Reading side chain changes in a SixA minibinder

The target is SixA, a bacterial phosphohistidine phosphatase.

Target sequence: MTEAVTDMRKLFLLRHAKSSWDDPSSEDFDRPLNGRGRKDAKRMGRHMAEQGFRPGIALVSAAARTVATWELIEPHLEGVPVAIEEELYEAGKSRLLDRLRRMDEHMDSVLLVGHNPGIGRLAEVLVDHHGDPALLAELAAKFPTGALAEIGLDIGHWGELEAGRGRLLSFVRPKDLETASPVADSAL

The site mixes acidic and nonpolar surfaces. SixA presents Pro81, Ile84 and exposed backbone along a loop and the strand that follows it. Around them lie Trp70, Glu71 and Glu74 on one helix, the pair Glu86 and Glu87, and a patch containing Glu27, Phe29, Asp30, Ala62 and Ala64.

The binder has 63 residues and meets the site with two helices. Its starting sequence is: MTPEEAYEKWREIRRAAQKFFLEGYRLLQAAGASQKELREFKKEQRRALRALRKVRRILRKQL

Each variant is made from, and compared with, the best design so far, called the baseline. Substitutions are always in the binder. All structures and binding effects here are computed, not measured.

What happens with Arg15Lys and Arg53Glu? In the first helix, Arg15 forms a salt bridge with target Glu87. In the second, Arg53 rests against target Asp30 and Ala64 and hydrogen bonds to the backbone of Ala62.

Prediction: This variant is expected to be a far weaker binder, and it has no reliable placement on SixA. A glutamate near target Asp30 could be repelled, though the two substitutions cannot be judged separately.

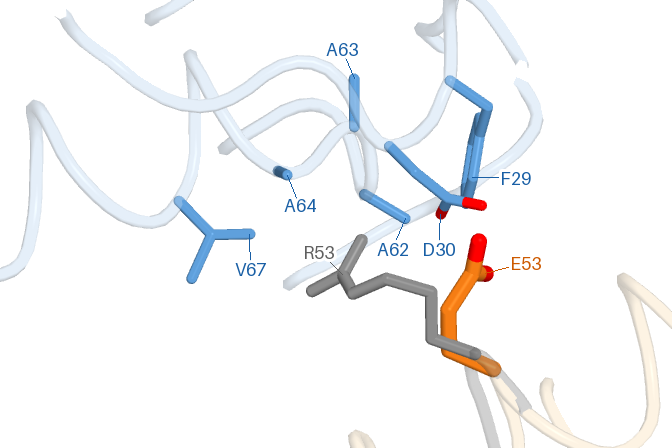
Arg53Glu laid onto the baseline pose near target Asp30 and Ala62, with the old side chain gray, the new one orange and target residues blue. Throughout, dashed lines are the polar contacts of just the one model drawn; a bond that most other predictions lack is treated as absent in the text.

How do Arg46Met and Arg56Asn fare? Both are in the second helix, where Arg46 lies against target Glu71, and Arg56 touches target Phe29 and pairs with Glu27 and Glu86.

Prediction: The variant underperforms in silico. Met46 keeps the Glu71 contact, but Asn56 only grazes Phe29. Losing two salt bridges to a short, neutral side chain is a plausible cause.

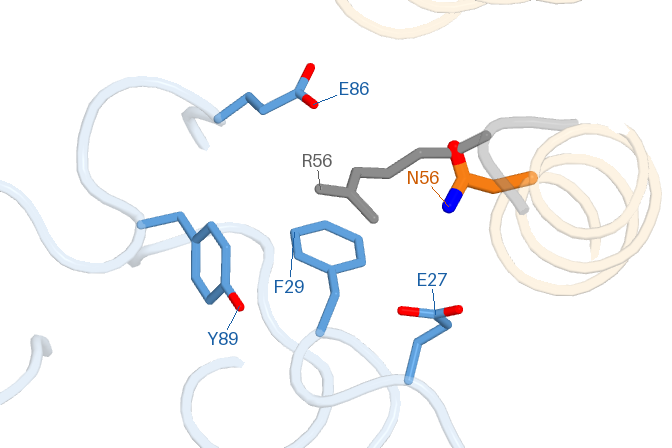
Arg56Asn beside target Glu27, Phe29 and Glu86.

What does Tyr25Phe do? This first-helix tyrosine sits against target Gly79 and Pro81.

Prediction: Modelled binding is essentially unchanged. Phe25 makes the same contacts, suggesting that the ring matters more than its hydroxyl.

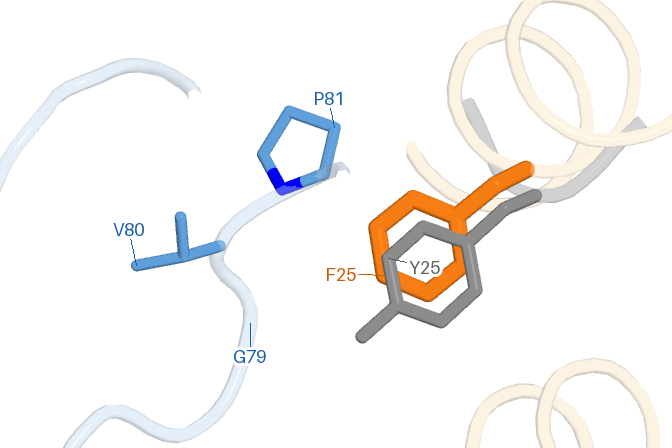
Tyr25Phe beside target Gly79, Val80 and Pro81.

And Gln18Ser, in the middle of the first helix? Gln18 touches target Ile84 and hydrogen bonds to its backbone.

Prediction: The modelled interaction gets stronger, and Ser18 joins the baseline. Serine keeps the hydrogen bond without the packing. The contacts do not explain the gain, though a shorter side chain may cost less flexibility to hold in place.

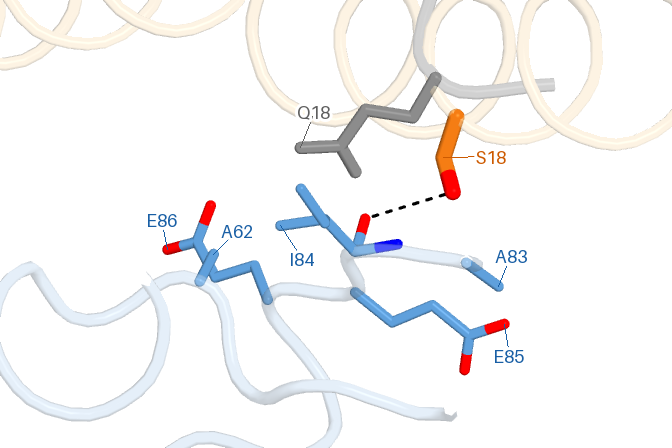
Gln18Ser beside target Ala83, Ile84 and Glu85.

What follows from Arg14Leu with Arg26Pro, both in the first helix? Arg14 lies against target Glu86 and forms a salt bridge with it. Arg26 touches target Pro81 and pairs with Asp104.

Prediction: Computed binding is sharply reduced. Leu14 still touches Glu86, but both salt bridges go and Pro26 makes no lasting contact. Binder Tyr25 and Gln29 also lose their holds on target Pro81 and Gly79, so proline may be distorting the helix.

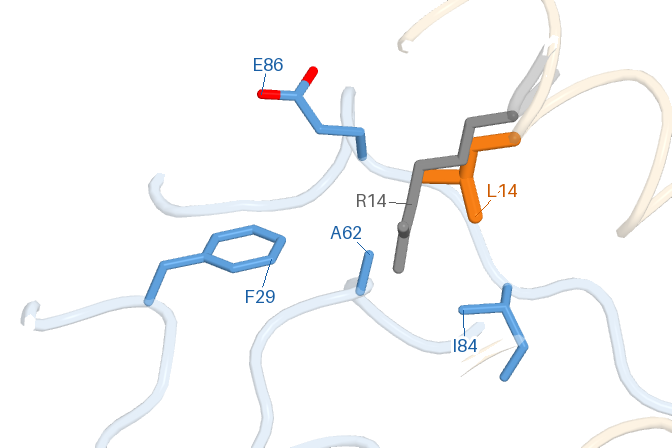
Arg14Leu beside target Phe29, Ile84 and Glu86.

What is the effect of Arg46Tyr? In this baseline, Arg46 contacts target Glu71 and forms a salt bridge with Glu74.

Prediction: The variant performs about equally in silico and is not kept. Tyr46 hydrogen bonds to target Trp70 and Glu74 and lies against Glu71, Glu74 and Ile84. These contacts may simply offset the lost charge pair.

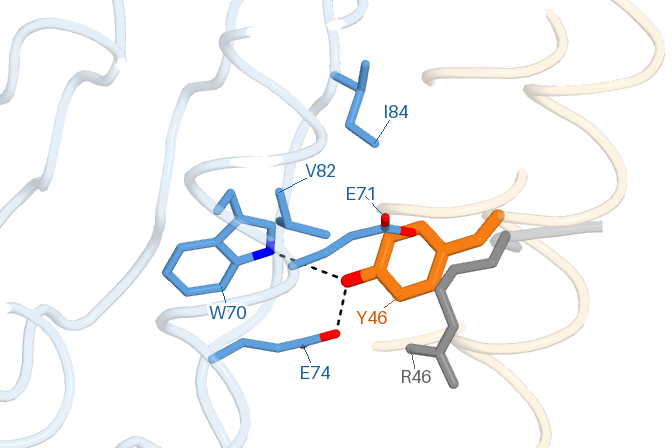
Arg46Tyr among target Trp70, Glu71, Glu74 and Ile84.

How about Leu49Glu with Arg53Val? Leu49, in the second helix, touches target Val67 and Ile84. Arg53 pairs with target Asp30, bonds to the Ala62 backbone and rests on Ala64.

Prediction: Expected binding stays about level, so the baseline stands. Glu49 retains the Ile84 contact, Val53 just brushes Asp30, and binder Gln45 gains a hydrogen bond to the backbone of target Val82. The contacts do not fully explain why the losses cost so little.

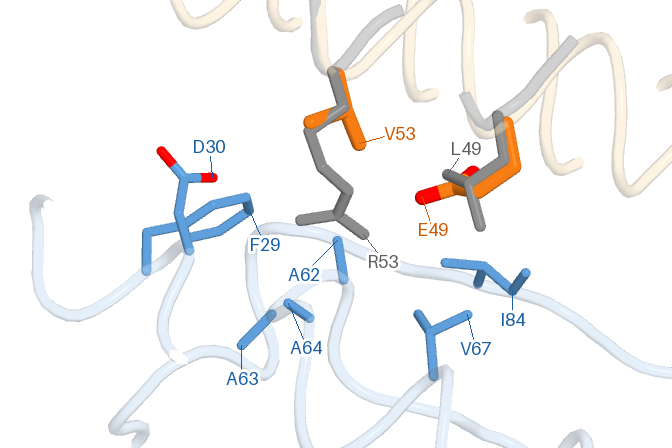
Arg53Val and Leu49Glu near target Asp30, Val67 and Ile84.

What comes of Arg14Glu and Arg60Glu? Arg14 pairs with target Glu86, and Arg60, near the end of the second helix, pairs with target Glu27.

Prediction: The variant is predicted to bind far more weakly, with no dependable bound arrangement. Both substitutions put an acid opposite an acid, making repulsion the likely reason.

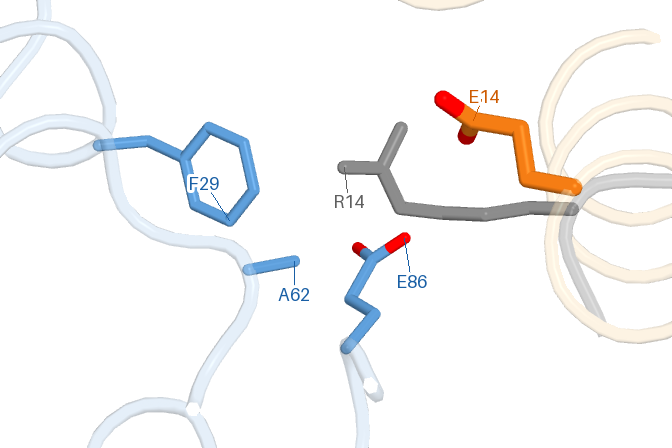
Arg14Glu laid onto the baseline pose near target Phe29, Ala62 and Glu86.

What does Arg53Leu do alone? It replaces the arginine that engages target Asp30, Ala62 and Ala64.

Prediction: The modelled interaction gets much weaker. Leu53 touches only target Phe29, and binder Arg14 loses its grip on target Glu86, although binder Gln45 gains its backbone bond. Leucine cannot supply arginine's polar contacts, but neither could the valine tolerated alongside Glu49, so the wider disturbance may matter.

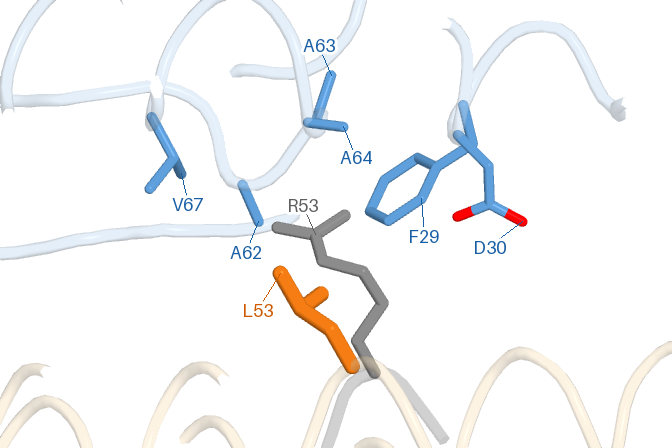
Arg53Leu beside target Phe29, Asp30 and Ala62.

What if Arg46Tyr is combined with Leu49Val? Arg46 meets target Glu71 and Glu74, while Leu49, one turn along, meets target Val67 and Ile84.

Prediction: The pair outperforms the baseline in silico, and both are carried forward. Tyr46 hydrogen bonds to target Trp70 and Glu74 and nestles against them, Glu71 and Ile84. Val49 keeps leucine's partners. Binder Gln45 bonds to the target's Val82 backbone, binder Arg50 pairs with target Glu71, and binder Arg53 trades its polar contacts for target Phe29. Since Tyr46 alone was neutral, the smaller valine may let the helix settle differently, with or without help from the tyrosine.

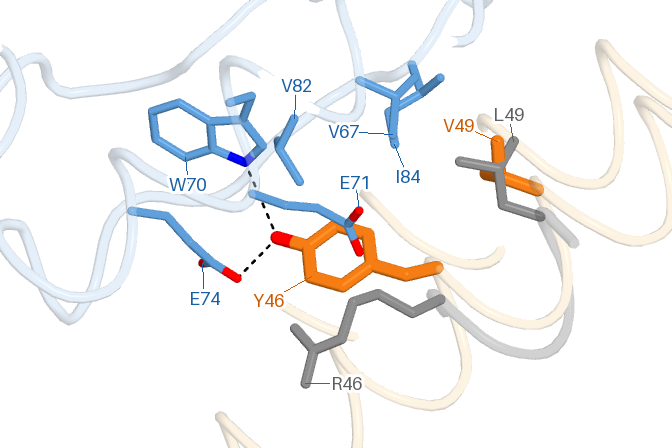
Arg46Tyr and Leu49Val near target Val67, Trp70, Glu74 and Ile84.

How do Tyr7Asn and Arg14Phe affect the first helix? Tyr7 hydrogen bonds to target Glu86, while Arg14 pairs with that glutamate and touches target Phe29.

Prediction: This variant is expected to be a stronger binder and becomes the baseline. Asn7 has no persistent contact, but Phe14 lies across target Ala62, Ile84, Glu85 and Glu86. Binder Trp10 gains target Phe29 and Glu86, and binder Arg53 regains its backbone bond. The ring's broad packing may outweigh the losses, which include binder Val49's contact with target Val67 and binder Arg56's bridge to target Glu86. Neither substitution is tested alone.

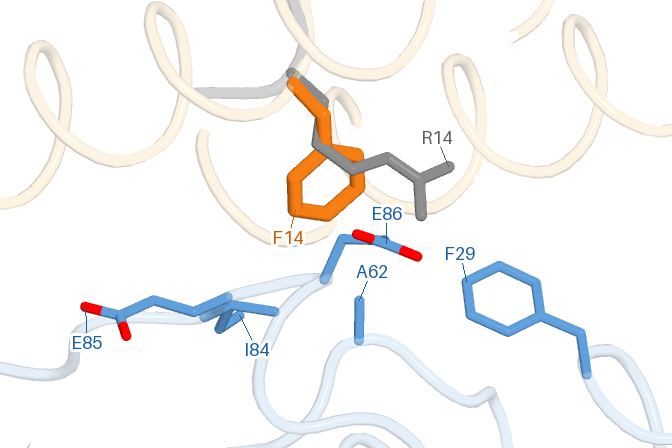
Arg14Phe beside target Ala62, Ile84, Glu85 and Glu86.

What about Arg11Lys? Arg11, in the first helix, now rests against target Glu86 and forms a salt bridge with it.

Prediction: Computed binding hardly moves, and Arg11 stays. Lys11 keeps the packing without the bridge, so a nearby positive charge may be enough.

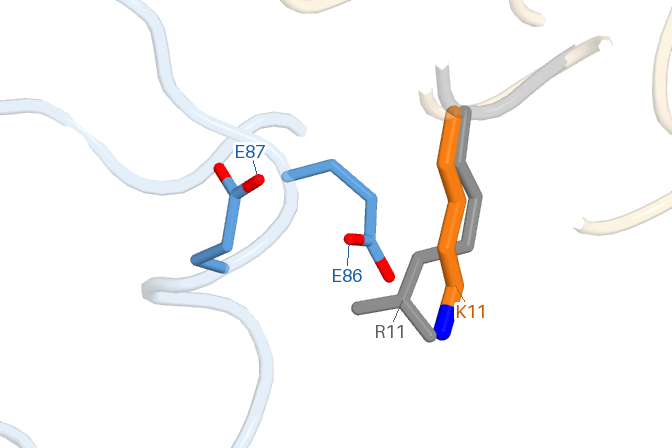
Arg11Lys beside target Glu86 and Glu87.

Where do Lys42Met and Arg53Thr lead? Lys42, in the second helix, pairs with target Glu74 and bonds to the Val80 backbone. Arg53 touches target Phe29 and Ala64 and bonds to the Ala62 backbone.

Prediction: The variant is predicted to bind more weakly. Met42 touches target Val82 and Thr53 touches Phe29. Binder Gln35 gains a backbone bond to target Gly79, while binder Trp10, Phe14 and Gln45 each lose a contact. Missing polar contacts at either substituted position could be responsible.

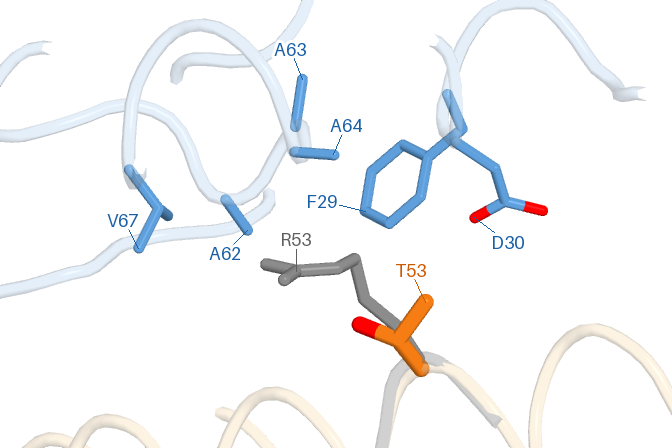
Arg53Thr beside target Phe29, Ala62 and Ala64.

How does Arg56Lys compare? Arg56 now pairs with target Glu27 and leans on Phe29.

Prediction: The modelled interaction is about as strong, and Arg56 is retained. Lys56 keeps Phe29 but loses the salt bridge, perhaps balanced by a new one between binder Arg53 and target Asp30.

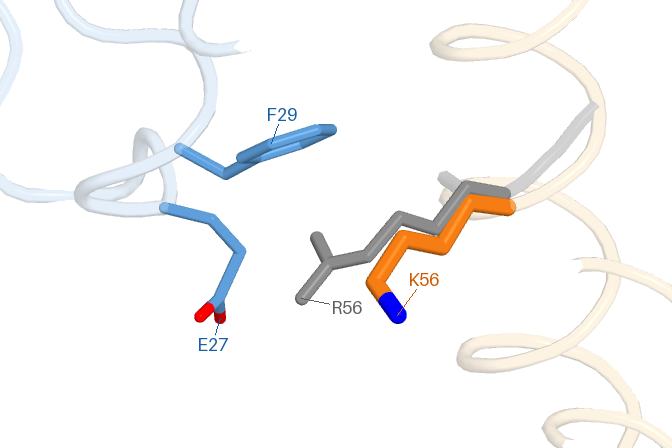
Arg56Lys beside target Glu27 and Phe29.

What results from Arg26Leu with Arg53Ala? Arg26 now only skims target Ile57, Pro81 and Met107, while Arg53 holds target Phe29, Ala62 and Ala64.

Prediction: Expected binding is reduced. Leu26 settles against Pro81, but Ala53 scarcely reaches the target. Binder Trp10 swaps its packing for a hydrogen bond to target Glu86, and binder Arg56 replaces Arg11 as that glutamate's salt bridge partner. Shortening residue 53 is the likelier cause, though it is not isolated here.

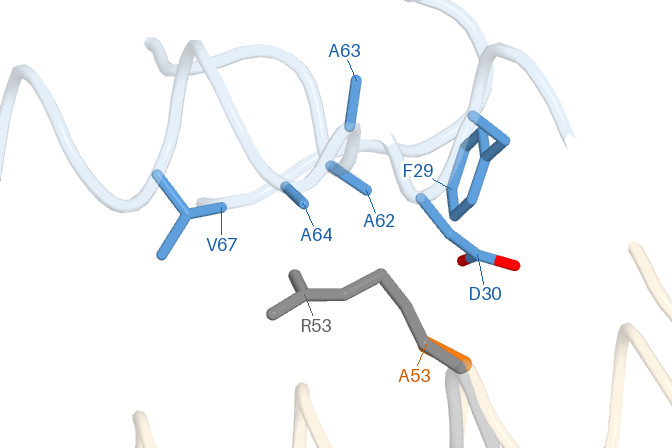
Arg53Ala beside target Phe29, Asp30 and Ala62.

And Arg53Ser by itself? The arginine's partners are again target Phe29, Ala64 and the Ala62 backbone.

Prediction: The variant underperforms by a wide margin in silico. Ser53 makes only glancing contact with target Phe29, Asp30 and Ala62. In the binder, Trp10 loses its packing and Arg11 its salt bridge, while Arg56 pairs with target Glu86. Serine seems too short for this patch, with effects that spread to the other helix.

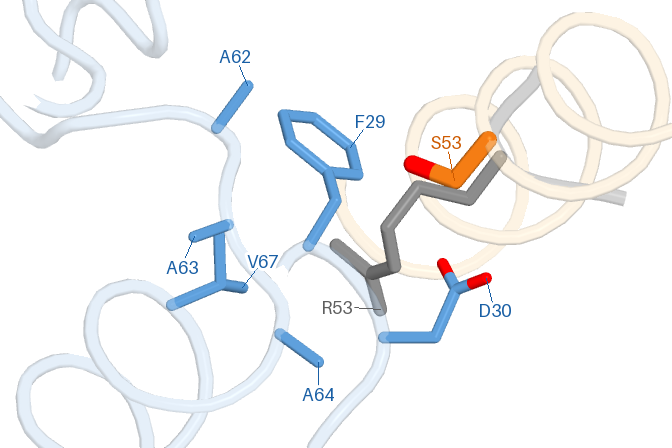
Arg53Ser beside target Phe29, Asp30 and Ala62.

What does Arg57His change? Arg57, in the second helix, forms a salt bridge with target Asp30.

Prediction: Modelled binding is roughly unchanged, and the baseline is kept. His57 only brushes target Glu27 and Asp30, which suggests that this bridge contributes little.

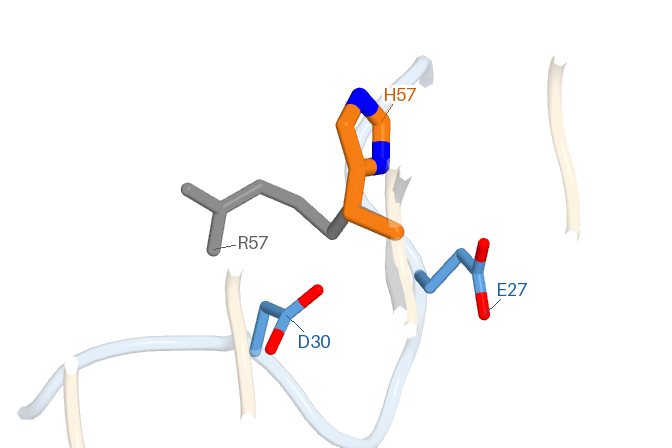
Arg57His beside target Glu27 and Asp30.

The best design overall carries Tyr7Asn, Arg14Phe, Gln18Ser, Arg46Tyr and Leu49Val. It is predicted to bind far more tightly than the start, with a confidently modelled interface.

Final sequence: MTPEEANEKWREIFRAASKFFLEGYRLLQAAGASQKELREFKKEQYRAVRALRKVRRILRKQL

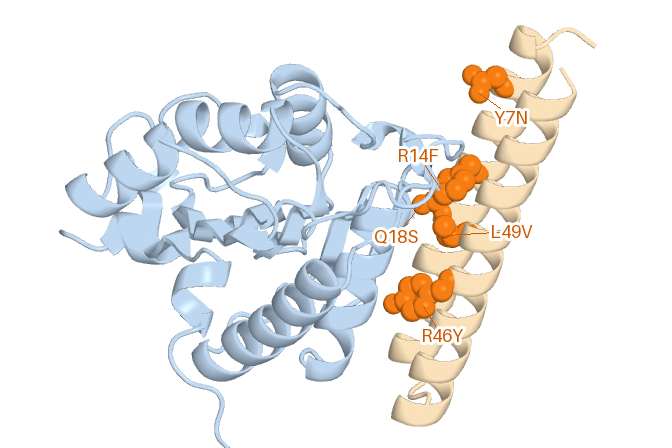
The whole final complex, with SixA pale blue, the binder pale orange and side chains that differ from the start as orange spheres.

The predictions favor a binder that covers target Ile84 and hydrogen bonds to the nearby backbone. On the binder's first helix, that means a small polar serine at 18, an aromatic ring at 25, and phenylalanine at 14, favored together with Asn7. On the second, tyrosine at 46 combined with a compact valine at 49 engages target Trp70, Glu74 and Ile84, while binder Lys42 and Gln45 supply backbone bonds.

Around that core, the predictions favor positive side chains facing SixA's acids. Binder position 53 prefers arginine, which reaches target Phe29 and the Ala62 backbone. Every variant replacing it underperforms in silico except the one pairing Val53 with Glu49. Lysine is tolerated at binder positions 11 and 56, and histidine at 57. Judging from paired substitutions, the things to avoid are acids at 14, 53 and 60, a short neutral residue at 56, and proline within the first helix.